# Designing a nanobody against a glyoxalase-like domain

The target is a bacterial glyoxalase-like domain protein, possibly one domain of a longer chain.

Target sequence: MTTAQKHKVLGLGGVFIRAHNPAALAAWYREHLGFEVQDFGGSFGAIFPFAERETGYQLWTAFPADTPYLGGAAQAQMLNFRVADLDGLLAQLRAAGVSVEEDIERSEYGAFGWCRDGEGNRVELWQPPTE

The binder is a 122-residue nanobody, numbered sequentially rather than by an antibody scheme.

Starting nanobody: QVQLVETGGGLVQAGGSLRLSCAASGNVSSIKIMGWYRQAPGKQRELVAAIYNDGVPDYADSVQGRFTISRDNAKNAVYLQMNSLTPEDTAVYFCNADRGRGMFRTDDDNYWGQGTQVTVSS

Computed backbone of the complex, before any changes:
Amino acid sequence: MTTAQKHKVLGLGGVFIRAHNPAALAAWYREHLGFEVQDFGGSFGAIFPFAERETGYQLWTAFPADTPYLGGAAQAQMLNFRVADLDGLLAQLRAAGVSVEEDIERSEYGAFGWCRDGEGNRVELWQPPTE
Amino acid sequence: QVQLVETGGGLVQAGGSLRLSCAASGNVSSIKIMGWYRQAPGKQRELVAAIYNDGVPDYADSVQGRFTISRDNAKNAVYLQMNSLTPEDTAVYFCNADRGRGMFRTDDDNYWGQGTQVTVSS
Repeated sequence: MTTAQKHKVLGLGGVFIRAHNPAALAAWYREHLGFEVQDFGGSFGAIFPFAERETGYQLWTAFPADTPYLGGAAQAQMLNFRVADLDGLLAQLRAAGVSVEEDIERSEYGAFGWCRDGEGNRVELWQPPTE
Repeated sequence: QVQLVETGGGLVQAGGSLRLSCAASGNVSSIKIMGWYRQAPGKQRELVAAIYNDGVPDYADSVQGRFTISRDNAKNAVYLQMNSLTPEDTAVYFCNADRGRGMFRTDDDNYWGQGTQVTVSS
């Protein structure tokens, strides 16, 4: 007896966003979040290679349509980036004049902070738990 | 626990103004986002305005330019100045506070006030 195998996705492959000024926004991410930006012929992006022994997980979540959590009605999604040292990065962002929300959320899921990117999008920064 | 108390509702004629206030008490250090929702009879509750703790506001299209949300982080309070009111603004207005526990949110991450009635007569 054989069970038919369903095809499925393996996880996120990439994220693509619209920007009013792609070059300027990418430069903001390079300067403030350390992206290694490449020019793809009018679009600008960064490739984050998997580490050979990468562990952890990705999360996909559908929020209610009226949630403000994602950064406001004009923002259909909020990007979450993993960071190694949240306190250090937030201090660096504040020193550079980036809008950084004051409170860090800490729990068994790690530490979370929020900022606004060069086009005003709310961004979530996540330091995963070490244990 | 966070408790939210709204004030400032009432009856006003079309074209008039009201100012809603909401004060938070309890474990207020966990609040990331404050805002106002409204629910008219027979309709679903809808977001009116939200404000982040960096002061950035967001507004529903139907109130943009007429309503102004503001926040006093020292008092853990949020305010909604409502100008140029029309009968379509008649609703119960609810204050909301969101803990913003990151991407692992639960239903316990939101707190709601009891609501305050706003009635706009023609």

The target's site comprises strands bearing Phe112, Trp114, Arg116 and Arg122, loops between Leu59 and Ala74, and an acidic stretch between Ser99 and Tyr109.

All structures and outcomes here are computed predictions, and none comes from an assay. Each mutant is made from the current lead and compared with it. Substituted residues belong to the binder, and their contact partners to the target.

## 1. D54T

Problem: The starting design has no reliable pose, so the contacts of Asp54 in CDR2 are unknown. How does D54T fare?

Solution: It underperforms in silico. Removing this negative charge leaves the pose uncertain, and no contacts explain the result.

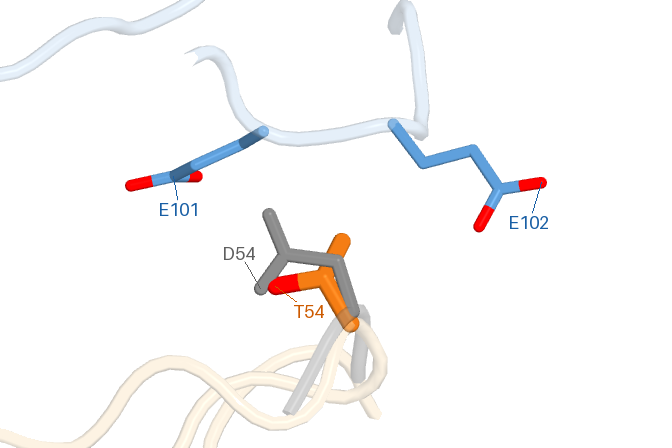
D54T near target Glu101 and Glu102, with the old binder laid onto the new pose (old side chain gray, new orange, target residues blue). Dashes in these pictures mark polar contacts in a single prediction; a bond that most other predictions lack is treated as absent in the text.

## 2. I33M

Problem: Ile33 in CDR1 likewise has no assignable partners. What does the longer, unbranched side chain of I33M do?

Solution: Predicted affinity is lower. The binder still cannot be placed reliably, so the cause is unclear.

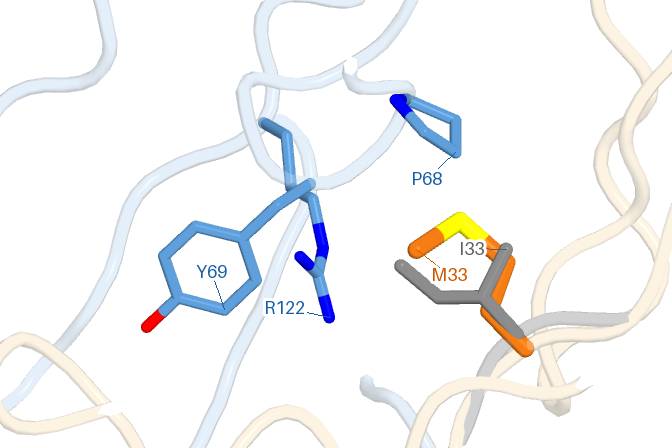
I33M with target Pro68, Tyr69 and Arg122.

## 3. Y52E

Problem: Y52E trades a CDR2 aromatic ring, its contacts unknown, for a carboxylate. What follows?

Solution: The mutant underperforms in silico, again without a dependable pose to interpret. The starting design remains the current lead.

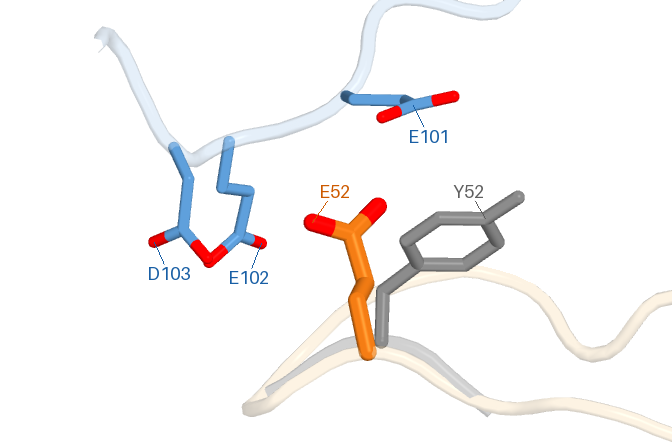
Y52E near target Glu101, Glu102 and Asp103, with the old binder laid onto the new pose.

## 4. R105Y

Problem: Arg105 in CDR3 also has no known partners. How does R105Y, a neutral ring in place of a cation, compare?

Solution: It outperforms the starting design in silico and becomes the current lead. A credible pose emerges, with Tyr105 against target Phe63. Aromatic packing plausibly suits this patch, though it may depend on the ring's size and shape.

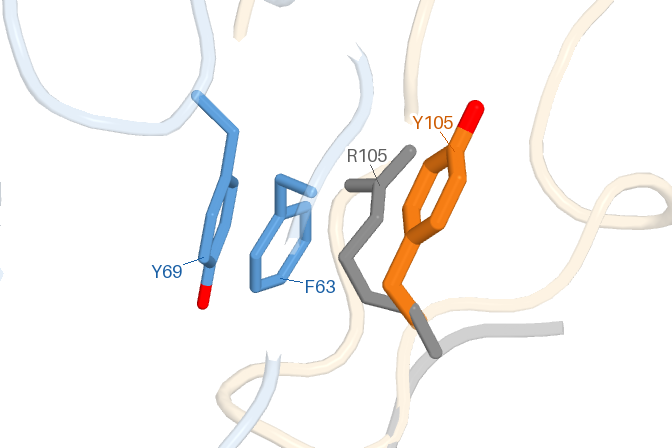
R105Y with target Phe63 and Tyr69.

## 5. Y105W

Problem: Binder Tyr105 rests against target Phe63. What happens when Y105W enlarges the ring?

Solution: Predicted affinity falls, and tyrosine stays. Trp105 makes no lasting contact with the target, suggesting that the indole cannot sit where the smaller ring does.

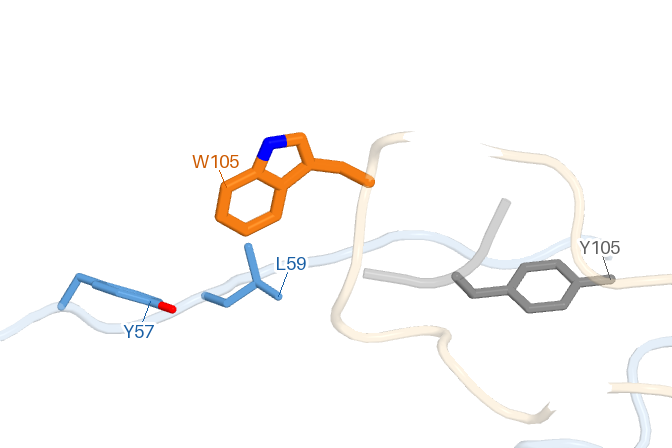
Y105W near target Tyr57 and Leu59, with the old binder laid onto the new pose.

## 6. Y52N + G100L

Problem: Binder Tyr52 hydrogen-bonds to the backbone of target Pro68, Gly71 and Gly72, and lies against Pro68, Gly71 and Arg122. Gly100 in CDR3 grazes target Tyr69 and Trp114. How does Y52N + G100L fare?

Solution: Predicted affinity is far lower, and the pose becomes unreliable. Asparagine probably lacks tyrosine's reach, and leucine may crowd CDR3, but this mutant cannot separate the effects.

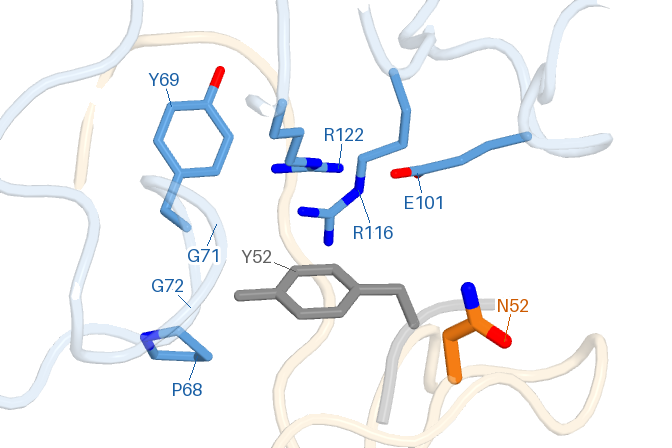
Y52N with target Pro68, Tyr69, Gly71, Gly72, Glu101, Arg116 and Arg122.

## 7. R101M

Problem: Arg101 in CDR3 lies against target Glu105. R101M keeps a long side chain but drops the charge. What is the result?

Solution: The mutant underperforms in silico and has no trustworthy pose. A positive charge may help beside this acidic stretch, even without a modelled salt bridge.

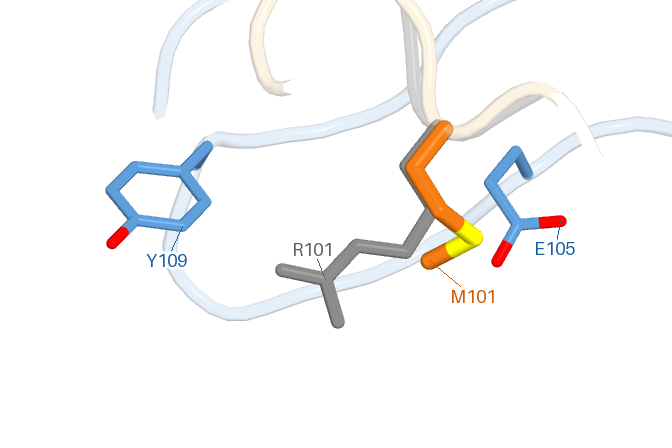
R101M with target Glu105 and Tyr109.

## 8. N53R + Y59F

Problem: In CDR2, Asn53 touches target Glu101 and hydrogen-bonds to Asp103 and the Glu102 backbone, while Tyr59 brushes target Ala73. What does N53R + Y59F do?

Solution: It underperforms in silico. Arg53 forms salt bridges with target Glu102 and Asp103, while Phe59 has no persistent partner. The ion pairs may not repay the lost hydrogen bonds, or the missing tyrosine hydroxyl may matter.

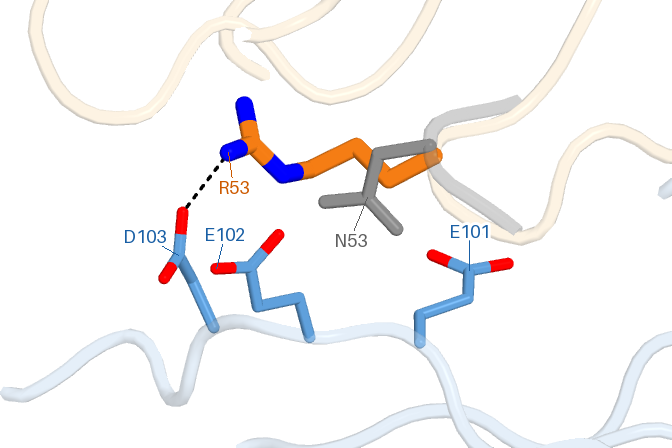
N53R with target Glu101, Glu102 and Asp103.

## 9. K32W

Problem: Lys32 in CDR1 forms a salt bridge with target Glu105 and lies against Asp103 and Trp114. How does K32W compare?

Solution: Predicted affinity drops, and the binder's placement becomes uncertain. Lysine likely suits this spot because its chain can meet Trp114 while its charge complements the acids. Tryptophan offers no such charge.

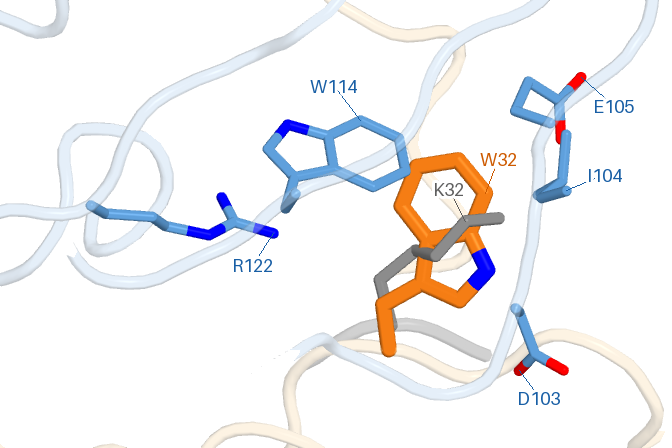
K32W with target Asp103, Ile104, Glu105, Trp114 and Arg122.

## 10. N53S + D54S

Problem: Binder Asn53 contacts target Glu101, Glu102 and Asp103. Binder Asp54 hydrogen-bonds to Ser99 and pairs with Arg116, but presses against the like-charged Glu101. What follows from N53S + D54S?

Solution: Predicted affinity is higher, making this the current lead. Ser53 keeps the Glu102 backbone bond, and Ser54 touches Glu101 without repulsion. Binder Asp58 takes over the Arg116 salt bridge and moves its backbone partner from Ala73 to Gly72. Binder Tyr52 gains contact with Glu101 but loses its Gly72 bond.

Charge relief may contribute, although neither serine is isolated and neutral D54T did not help the starting design.

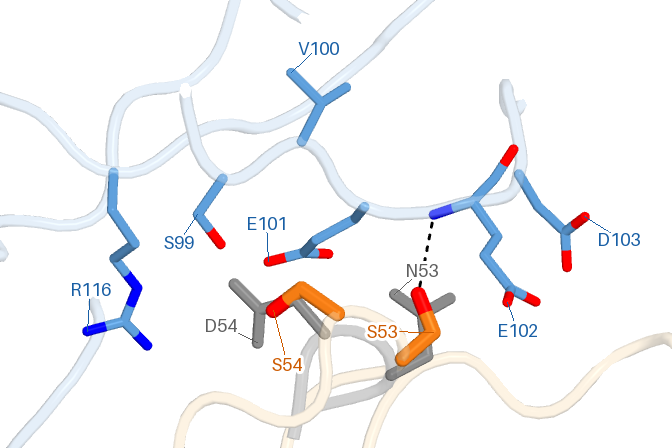
N53S + D54S with target Ser99, Val100, Glu101, Glu102, Asp103 and Arg116.

## 11. S53Y + Y105F

Problem: Binder Ser53 hydrogen-bonds to the target's Glu102 backbone, and binder Tyr105 lies against Phe63 and Pro64. How does S53Y + Y105F fare?

Solution: It underperforms by a wide margin in silico, with no dependable pose. A ring at 53 may be too bulky for the acidic loop, but the hydroxyl lost at 105 could also contribute.

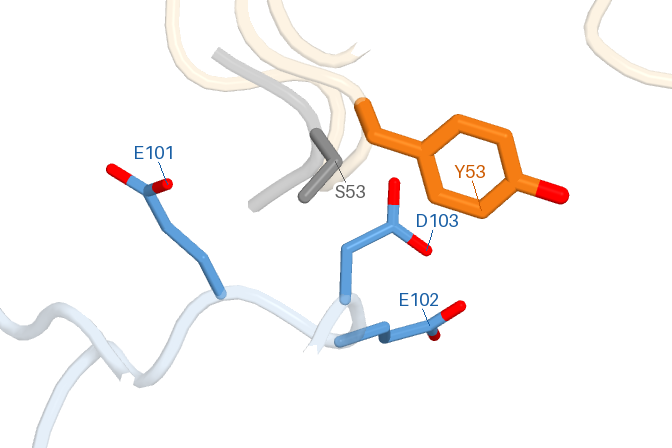
S53Y with target Glu101, Glu102 and Asp103.

## 12. Y52N

Problem: Binder Tyr52 now hydrogen-bonds to the backbone of target Pro68 and Gly71 and touches Pro68, Glu101, Arg116 and Arg122. What does Y52N do alone?

Solution: Predicted affinity falls sharply, and the pose is no longer credible. Tyrosine seems to supply both a broad packing surface and a hydroxyl that reaches the target backbone. Neither asparagine nor the glutamate tried earlier offers that combination.

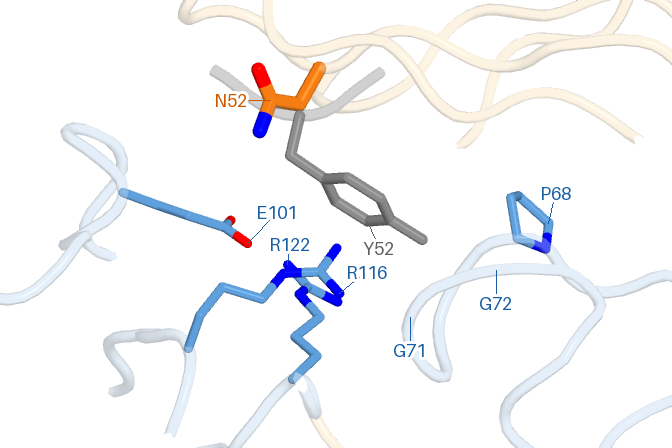
Y52N with target Pro68, Gly71, Glu101, Arg116 and Arg122.

## 13. I33N

Problem: Binder Ile33 nestles against target Pro68 and Tyr69. How does I33N, polar but similar in size, compare?

Solution: Predicted affinity is much lower, and the binder cannot be placed with confidence. These rings probably favor a nonpolar partner. Since methionine also underperformed in the starting design, isoleucine's branched shape may matter too.

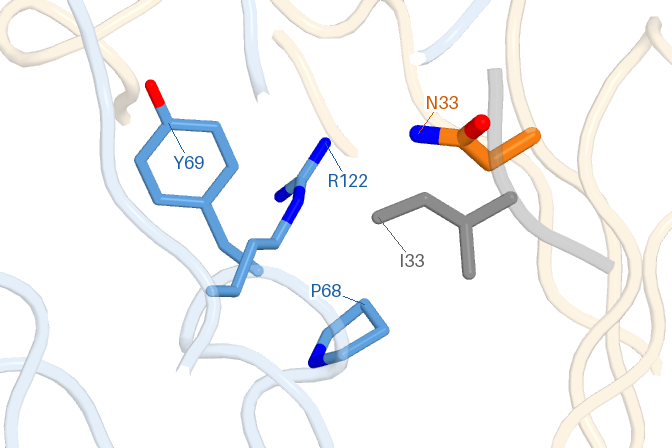
I33N with target Pro68, Tyr69 and Arg122.

## 14. K32D + D98E

Problem: Binder Lys32 touches target Asp103 and pairs with Glu105, while Asp98 in CDR3 skims Pro68. What is the effect of K32D + D98E?

Solution: The mutant underperforms in silico. Asp32 pairs with target Arg122 but sits near the like-charged Glu101 and Asp103, and Glu98 only grazes Pro68 and Tyr69. Among other shifts, binder Phe104 gains target Phe112, while framework Tyr37 loses its hold on target Asp66. Repulsion at 32 is a plausible cause, though not an isolated one.

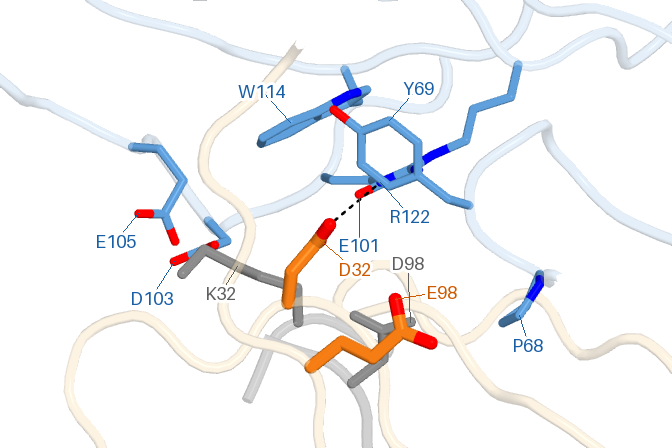
K32D + D98E with target Pro68, Tyr69, Glu101, Asp103, Glu105, Trp114 and Arg122.

## 15. S54D + G100Y

Problem: Binder Ser54 rests on target Glu101, and binder Gly100 lightly touches Tyr69 and Trp114. How does S54D + G100Y fare?

Solution: Predicted affinity is lower. Tyr100 meets target Tyr69, and Asp54 regains its Ser99 hydrogen bond along with its unfavorable closeness to Glu101. Neither Asp54 nor binder Asp58 now pairs with Arg116. The restored charge, the added bulk or both could be responsible.

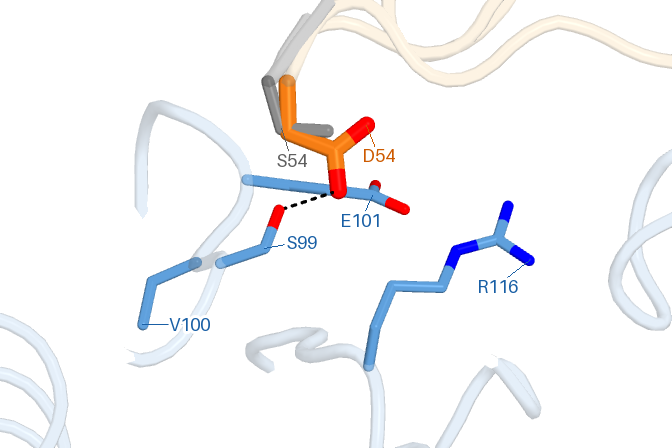
S54D with target Ser99, Val100, Glu101 and Arg116.

## 16. D58G

Problem: Asp58 in CDR2 touches target Gly72, hydrogen-bonds to its backbone and forms a salt bridge with Arg116. What happens when D58G removes the side chain?

Solution: The mutant strongly outperforms in silico and becomes the current lead. Gly58 merely brushes target Gly71 and Gly72. However, binder Leu47 now meets Ala73, Tyr52 regains its Gly72 backbone bond, and Asp98 settles against Pro68. In CDR3, Gly102 loses a hydrogen bond to target Tyr69, and Met103 leaves Phe112 and Trp126.

Glycine may let the target's glycine-rich loop seat more comfortably, although the contacts alone do not explain so large a gain.

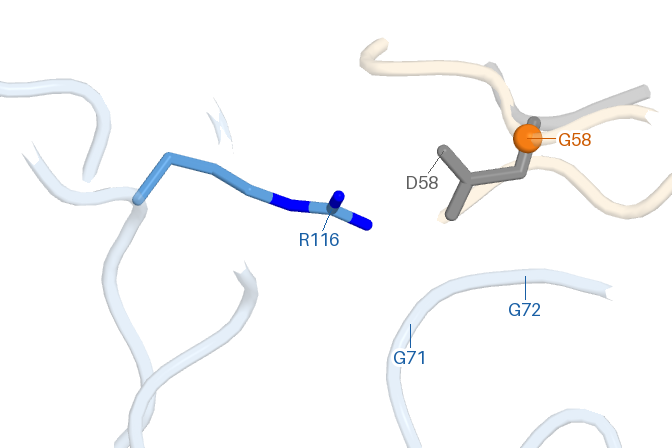
D58G with target Gly71, Gly72 and Arg116.

## 17. G100N

Problem: Binder Gly100 makes only glancing contact with target Tyr69 and Trp114. What does the small amide of G100N do?

Solution: Predicted affinity is far lower, even though Asn100 lies against both rings and hydrogen-bonds to target Arg122. Binder Met103 and Phe104 find new partners, while Lys32 loses Trp114, Asp98 loses Pro68 and Met103 loses Thr61. CDR3 may need glycine's small size or backbone freedom here, consistent with the leucine and tyrosine mutants.

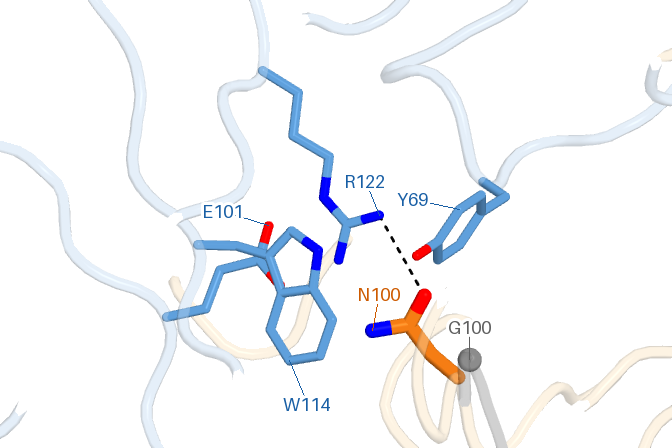
G100N with target Tyr69, Glu101, Trp114 and Arg122.

## What the predictions favor

The best design is mutant 16, carrying N53S + D54S + D58G + R105Y. Its predicted affinity is far higher than the start's, and its interface is modelled with moderate confidence.

Final nanobody: QVQLVETGGGLVQAGGSLRLSCAASGNVSSIKIMGWYRQAPGKQRELVAAIYSSGVPGYADSVQGRFTISRDNAKNAVYLQMNSLTPEDTAVYFCNADRGRGMFYTDDDNYWGQGTQVTVSS

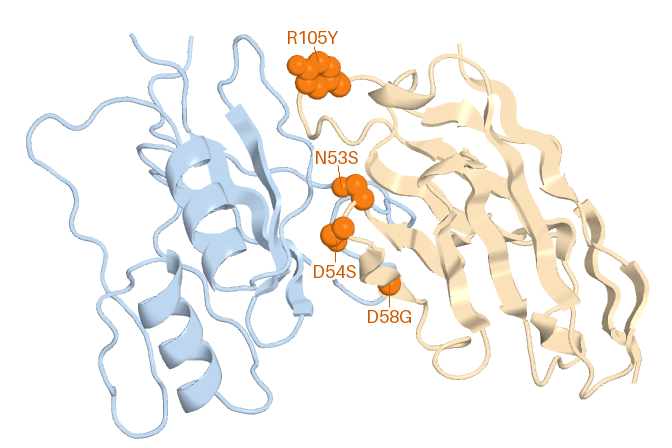
The final complex, with the target pale blue, the binder pale orange and side chains that differ from the start as orange spheres.

Around target Pro68, the predictions favor tyrosine at binder position 52, for packing and backbone hydrogen bonds, and nonpolar, branched isoleucine at 33. Binder Leu47 and Asp98 also rest on this proline, while framework Tyr37 and Arg45 hold target Asp66.

Along the target's acidic stretch, they favor positive charge at binder positions 32 and 101, near Glu105, and small neutral serines at 53 and 54, supported as a pair. Binder Val56 lies against target Arg116.

In CDR3, Met103 covers target Leu59 and Thr61, and Phe104 meets Tyr109, though neither was varied. Tyrosine is preferred at 105 over arginine or tryptophan, even though it is not among the final model's main contacts.

The predictions favor glycine at binder positions 58 and 100, where side chains with attractive-looking contacts fare much worse. They argue against short polar replacements at 33 or 52 and, less firmly, against bulk at 53 or acids at 32 and 54.